# Swapping side chains in a nanobody against a DUF3284 protein

The surface covered by this nanobody was largely helical, with hydrophobic side chains lying among polar and charged ones and stretches of β-strand nearby. It belonged to the DUF3284 domain-containing protein of *Dielma fastidiosa*.

Target sequence: MEVKRIVHGDIKAYFKVLTDSLLSDYNAAMQAEYTSDVLKSGLTYQKKLRNSFGNEGTVSVSIDRFEENHYAASFKSAQGINQLSYDLEPLDNQQFEVTYKEDFFSESKSKSLNYSIMSKLYKRSSKKKMNLMLDAIEKMIQE

Starting nanobody: QVQLQESGGGLVQPGGSLRLSCAASGTYYEFRDIGWYRQAPGKERELVASIGMFGGQEYAESVEGRFTISRDNVKNTLYLQMNSLKPEDTAMYYCRDFNRNSWGQGTQVTVSS

All structures and binding changes described here were computed, and none was measured. Residues are numbered sequentially along each chain rather than by an antibody scheme, and belong to the nanobody unless marked as the target's. Each mutant was compared with the reference, the best design up to that point.

At the start, the first binding loop, CDR1, lay along the target's last helix, with its Asp33 also reaching target Ser21. In CDR2, Met53, Phe54 and Glu58 met target Ser21, Leu84 and Ala28, respectively. Arg32 of CDR1 and Arg100 of CDR3 both formed salt bridges with target Glu143.

## Gly52Thr

With Gly52Thr, the modelled interaction got much weaker. This CDR2 glycine had no steady target contact, and the mutant could not be placed reliably, so contacts did not explain the loss. Glycine fits tight spaces and unusual backbone shapes, either of which might have excluded threonine.

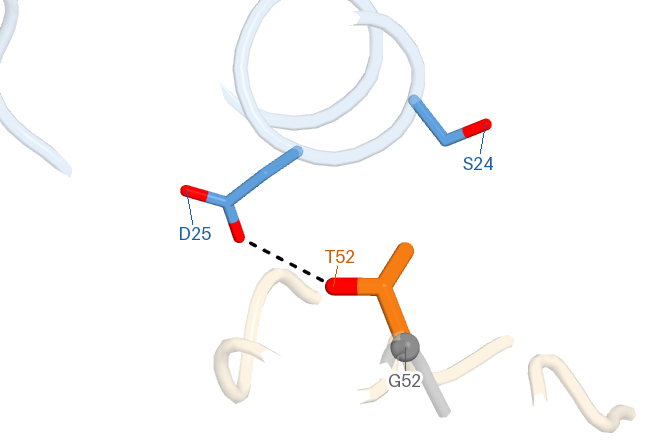
Gly52Thr is shown with target Ser24 and Asp25, the old residue in gray, the new in orange and the target's in blue. In every panel, a dashed line is a polar contact in that particular model; the discussion ignores those that don't recur across predictions.

## Tyr28Leu

The Tyr28Leu mutant was expected to be a far weaker binder. In CDR1, Tyr28 had rested against target Asp135, Ala136 and Lys139, whereas leucine gave no dependable complex. A branched side chain may have covered this helix less well than a flat ring.

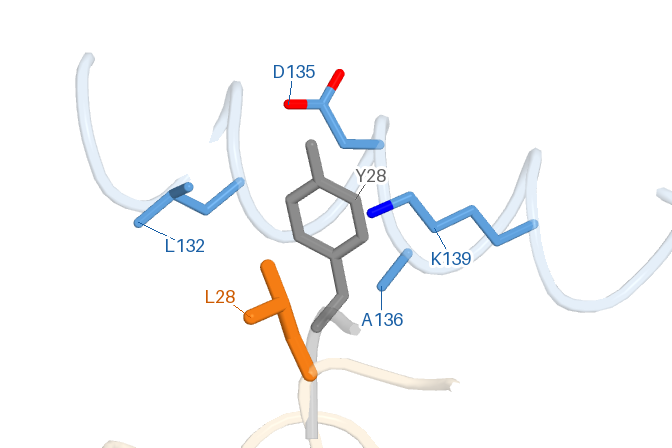
Tyr28Leu is shown with target Leu132, Asp135, Ala136 and Lys139.

## Gln57Glu

Gln57Glu was superior by the score and became the reference. The CDR2 glutamine had only grazed target Lys48, and glutamate was similarly loose against target Lys48, Leu49 and Arg50. No salt bridge appeared, but a negative charge plausibly suited this positively charged strand.

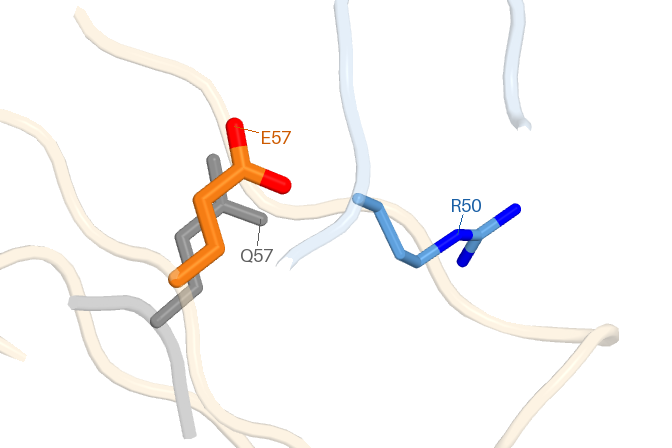
Gln57Glu is shown with target Arg50.

## Gly52Thr with Glu57 in place

On the new reference, Gly52Thr was expected to hurt badly. Unlike glycine, threonine pressed against target Asp25. Met53 gained contact with target Ile137, but Phe54 lost its contacts with target Tyr86 and Met133, suggesting that the added bulk disturbed the neighbouring loop residues.

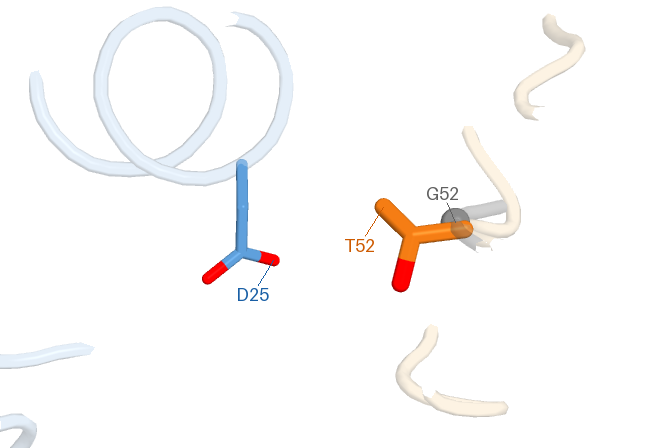
Gly52Thr is shown with target Asp25.

## Tyr28Leu/Phe98Ile/Arg100Thr

Tyr28Leu/Phe98Ile/Arg100Thr proved far inferior by the score, with no trustworthy binding arrangement. It removed the Tyr28 ring, the Phe98 ring that lay on target Ser24, and the Arg100 charge that paired with target Glu143. Tyr28Leu had already fared badly alone, so the result said little about either CDR3 swap.

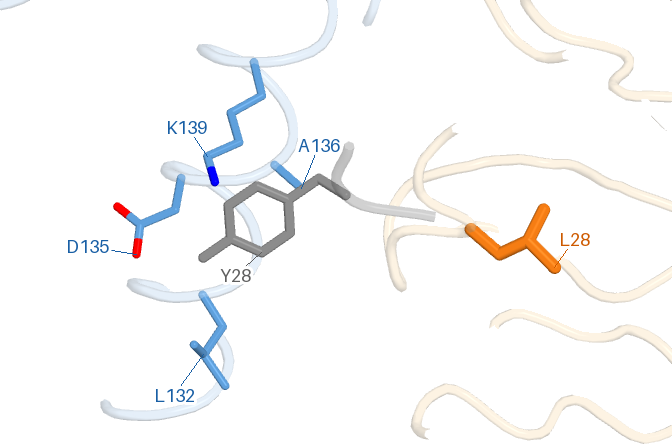
Tyr28Leu, with the mutant laid onto the earlier design's pose, is shown with target Leu132, Asp135, Ala136 and Lys139.

## Phe31Ser/Arg32Val/Phe54Leu

The modelled interaction weakened sharply with Phe31Ser/Arg32Val/Phe54Leu. Phe31 had nestled among target Lys129, Leu132, Met133 and Ala136, while Phe54 met target Leu84, Tyr86 and Met133. Arg32 had touched target Met140 as well as making its salt bridge. The smaller replacements yielded no reliable complex, and the loss could not be divided among them.

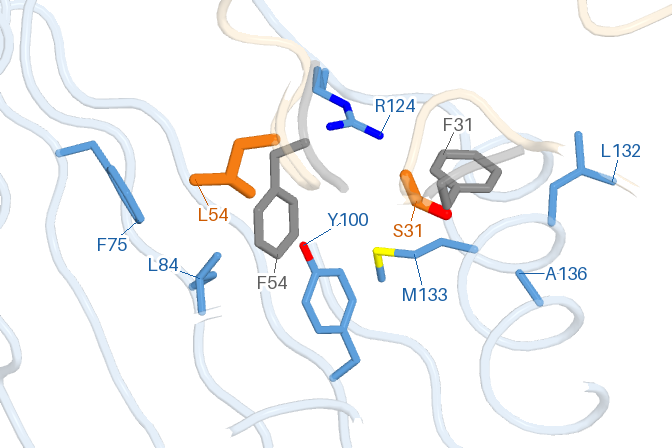
Phe54Leu and Phe31Ser are shown with target residues including Phe75, Leu84, Leu132 and Met133.

## Glu58Asn

Glu58Asn was expected to give a much stronger binder and joined Glu57 in the reference. Glutamate had lain against target Ala28, Ala29 and Lys47. Asparagine kept the contact with target Ala28 and added a hydrogen bond to target Asp25, while Met53 exchanged target Ser21 for target Ile137.

An amide can donate a hydrogen bond to a carboxylate, whereas another carboxylate repels it. That difference probably contributed to the gain. Neighbouring positions 57 and 58 thus favored different charges, apparently because they faced different target chemistry.

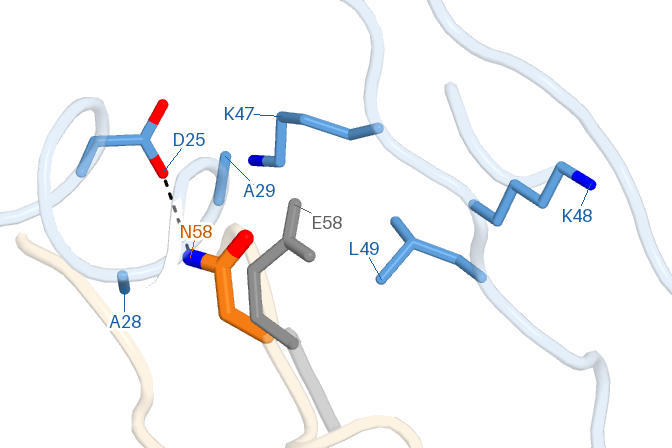
Glu58Asn is shown with target residues including Asp25, Ala28, Ala29 and Lys47.

## Gly52Thr with Glu57 and Asn58 in place

In this background, Gly52Thr was inferior by the score. Threonine again met target Asp25, where glycine had made no steady contact. Met53 regained target Ser21 but lost target Met133, and Phe98 left target Ser24. The new contact seemed to come at the expense of better packing elsewhere.

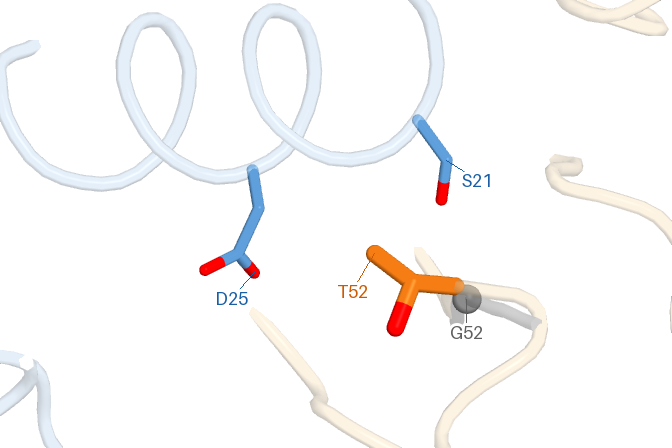
Gly52Thr is shown with target Ser21 and Asp25.

## Phe31Ile

Phe31Ile made the modelled interaction far weaker. Isoleucine held none of the ring's contacts, and the nanobody shifted. Tyr28 left target Asp135 and Ala136, Glu30 moved its salt bridge from target Lys129 to target Lys139, and Phe54 picked up target Ser21. Hydrophobicity alone was apparently insufficient here, and the ring's shape may have set the loop's position.

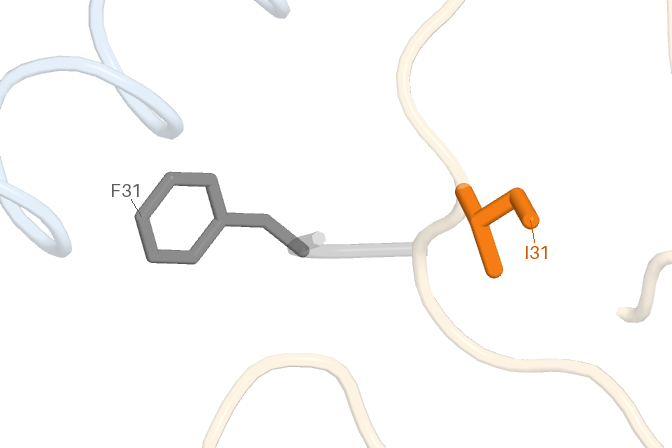
Phe31Ile is shown with the old binder laid onto the new pose and no target residue close enough to draw.

## Phe31Ile/Asp33Leu/Gly52Thr

Together, Phe31Ile/Asp33Leu/Gly52Thr were expected to hurt greatly, and the mutant's placement was uncertain. It combined two individually unfavorable swaps with removal of the Asp33 carboxylate, which had hydrogen-bonded to target Ser21.

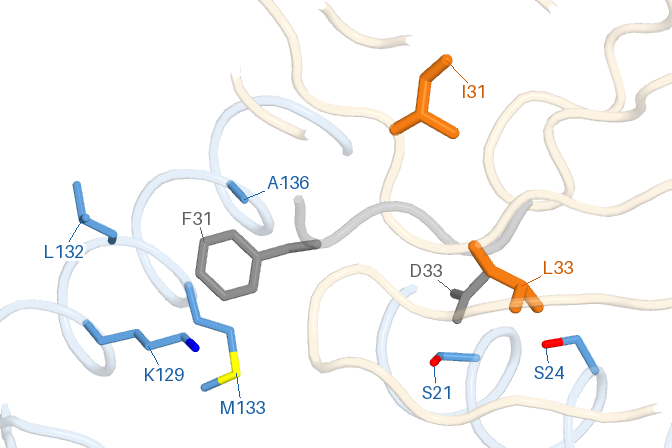
Phe31Ile and Asp33Leu, laid onto the earlier design's pose, are shown with target residues including Ser21, Leu132 and Met133.

## Tyr28Phe/Gly56Ser/Tyr59Glu

The modelled interaction got stronger with Tyr28Phe/Gly56Ser/Tyr59Glu, and all three swaps entered the reference. Phe28 kept only the tyrosine's contact with target Lys139. Gly56 had scarcely reached the target, but serine hydrogen-bonded to target Asp25 and Lys47. Position 59 went from brushing target Gln31 to brushing target Lys48 and Arg50.

Elsewhere, Glu57 gained a backbone hydrogen bond to target Lys47, framework Glu61 formed a salt bridge with target Lys48, and Met53 returned to target Ser21. A hydroxyl can both donate and accept hydrogen bonds, which made Ser56 a plausible contributor, although no mutant isolated it.

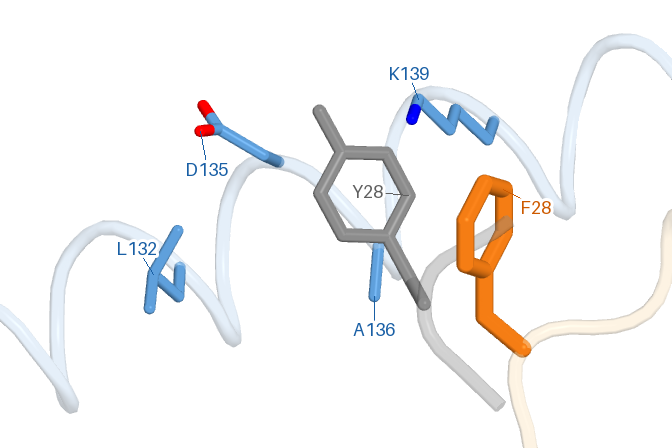
Tyr28Phe is shown with target Leu132, Asp135, Ala136 and Lys139.

## Phe31Ile/Asp33Tyr/Asn58Arg

The Phe31Ile/Asp33Tyr/Asn58Arg mutant was expected to be a much weaker binder, and no convincing complex emerged. Bulky side chains replaced the short hydrogen-bond partners of target Ser21 and Asp25. Crowding was possible, but losing the Phe31 ring might have been enough by itself.

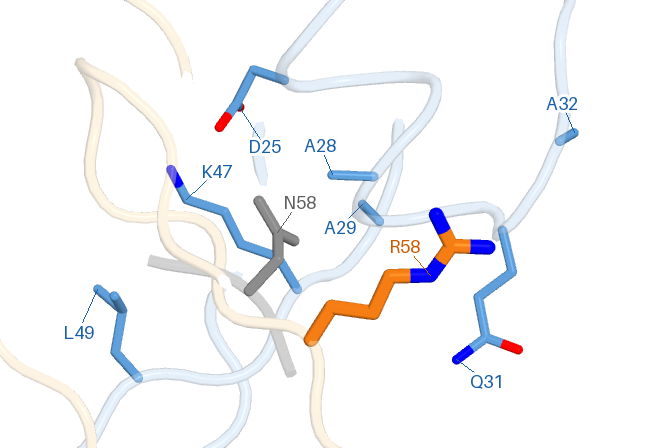
Asn58Arg is shown with target residues including Asp25, Ala28, Ala29 and Lys47.

## Glu30Ile

Glu30Ile weakened the modelled interaction. In this reference, the CDR1 glutamate only skimmed target Lys129, and isoleucine only skimmed target Ala136. Such faint contacts explained little, though some attraction to the lysine may have been lost.

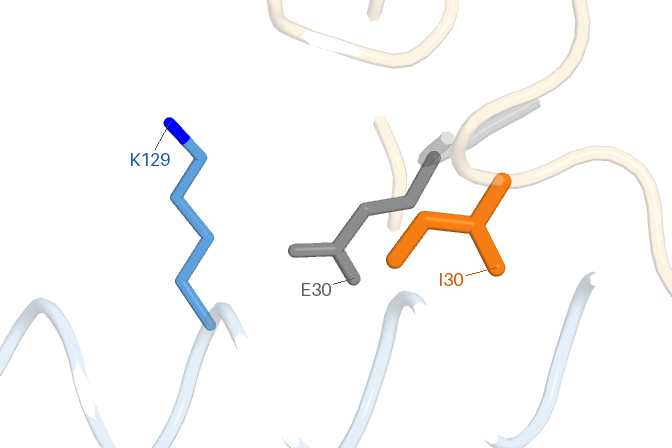
Glu30Ile is shown with target Lys129.

## Asp33Leu

On its own, Asp33Leu was far inferior by the score. Aspartate had sat against target Ser21 and hydrogen-bonded to it, while the leucine mutant had no well-defined placement. Leucine has a similar branching pattern but no side-chain acceptor, suggesting that polarity mattered here.

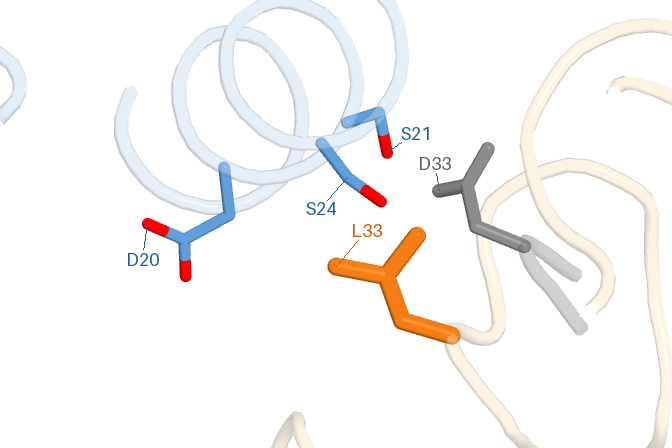
Asp33Leu is shown with target Asp20, Ser21 and Ser24.

## Phe31Leu/Glu59Tyr/Arg100Lys

Phe31Leu/Glu59Tyr/Arg100Lys was expected to hurt severely. Leu31 lost the ring's packing and merely grazed target Met140. Tyr59, like the glutamate, stayed peripheral near target Arg50, and Lys100 did not keep the salt bridge to target Glu143 despite its charge. Met53, Glu57 and Glu61 also lost their respective links to target Met133, Lys47 and Lys48. No single swap could be blamed, although the result echoed Phe31Ile.

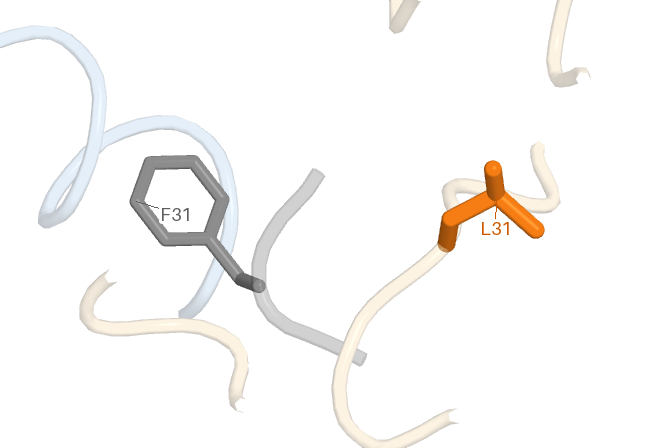
Phe31Leu is shown with the old binder laid onto the new pose and no target residue close enough to draw.

## Met53Ser

With Met53Ser, the nanobody was expected to be a far weaker binder. Methionine had spanned target Ser21, Met133, Ile137 and Met140, reaching two helices. Serine gave no reliable complex, probably because it was too short and polar to fill this mostly hydrophobic space.

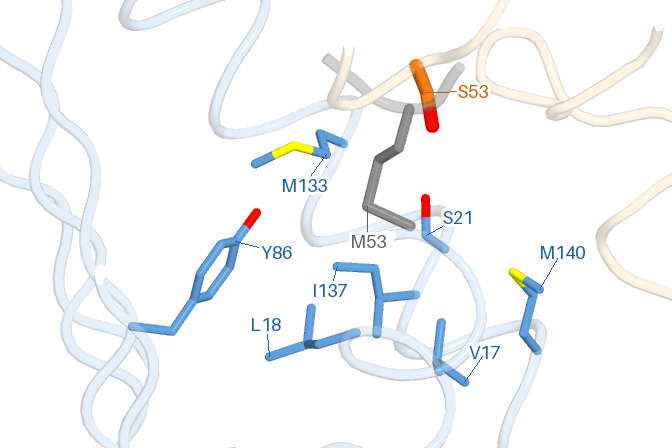
Met53Ser is shown with target residues including Ser21, Met133, Ile137 and Met140.

## Glu30Met/Met53Ala/Phe54Leu

Glu30Met/Met53Ala/Phe54Leu left the modelled interaction much weaker, and the nanobody shifted. Met30 reached target Ile137, and Leu54 left target Leu84 and Tyr86 to lie against target Ser21, Met133 and Ile137. Ala53 only brushed target Ser21, while Phe31 lost target Lys129, Leu132 and Met133. The new hydrophobic contacts apparently could not replace the original fit.

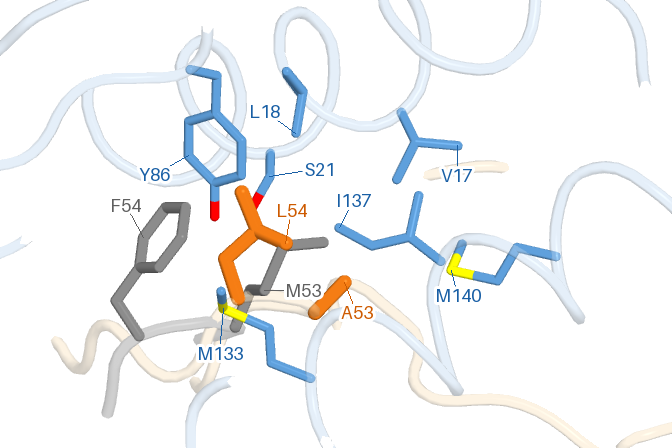
Phe54Leu and Met53Ala are shown with target residues including Ser21, Tyr86, Met133 and Ile137.

## The resulting design

The best design overall was Tyr28Phe/Gly56Ser/Gln57Glu/Glu58Asn/Tyr59Glu. It was far superior to the start by the score, and its interface was predicted with confidence.

Final nanobody: QVQLQESGGGLVQPGGSLRLSCAASGTFYEFRDIGWYRQAPGKERELVASIGMFGSENEAESVEGRFTISRDNVKNTLYLQMNSLKPEDTAMYYCRDFNRNSWGQGTQVTVSS

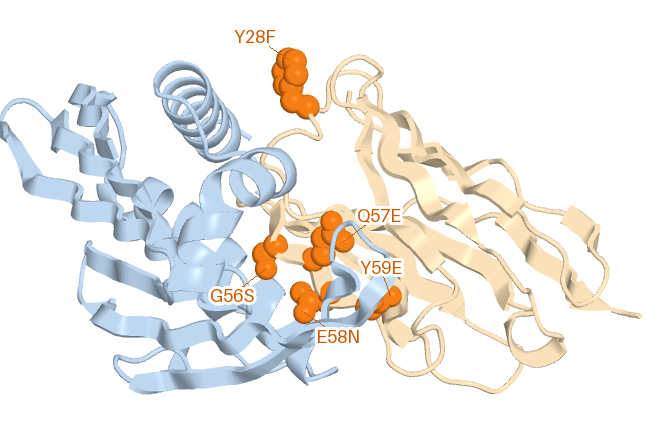
The whole final complex is shown with the target in pale blue, the binder in pale orange and side chains that differ from the start as orange spheres.

## What this target wants from a binder

The predictions favored a hydrophobic centre around target Met133, made of an aromatic ring at binder position 31, a long nonpolar side chain at 53, and Phe54, which was never swapped alone. They also favored a hydrogen-bond acceptor at 33 for target Ser21, and probably a ring at 28. Arg32 and Arg100 paired with target Glu143, though their separate contributions were untested.

The predicted gains centred on the polar part of CDR2: a neutral hydrogen-bond donor at 58 for target Asp25, an acid at 57 beside the target's basic strand, and possibly a small hydroxyl group at 56. The swaps to avoid, by the same predictions, were threonine for Gly52, branched aliphatic side chains for the rings at 28 and 31, a small residue for Met53, and hydrophobic replacements for Asp33 or, less severely, Glu30.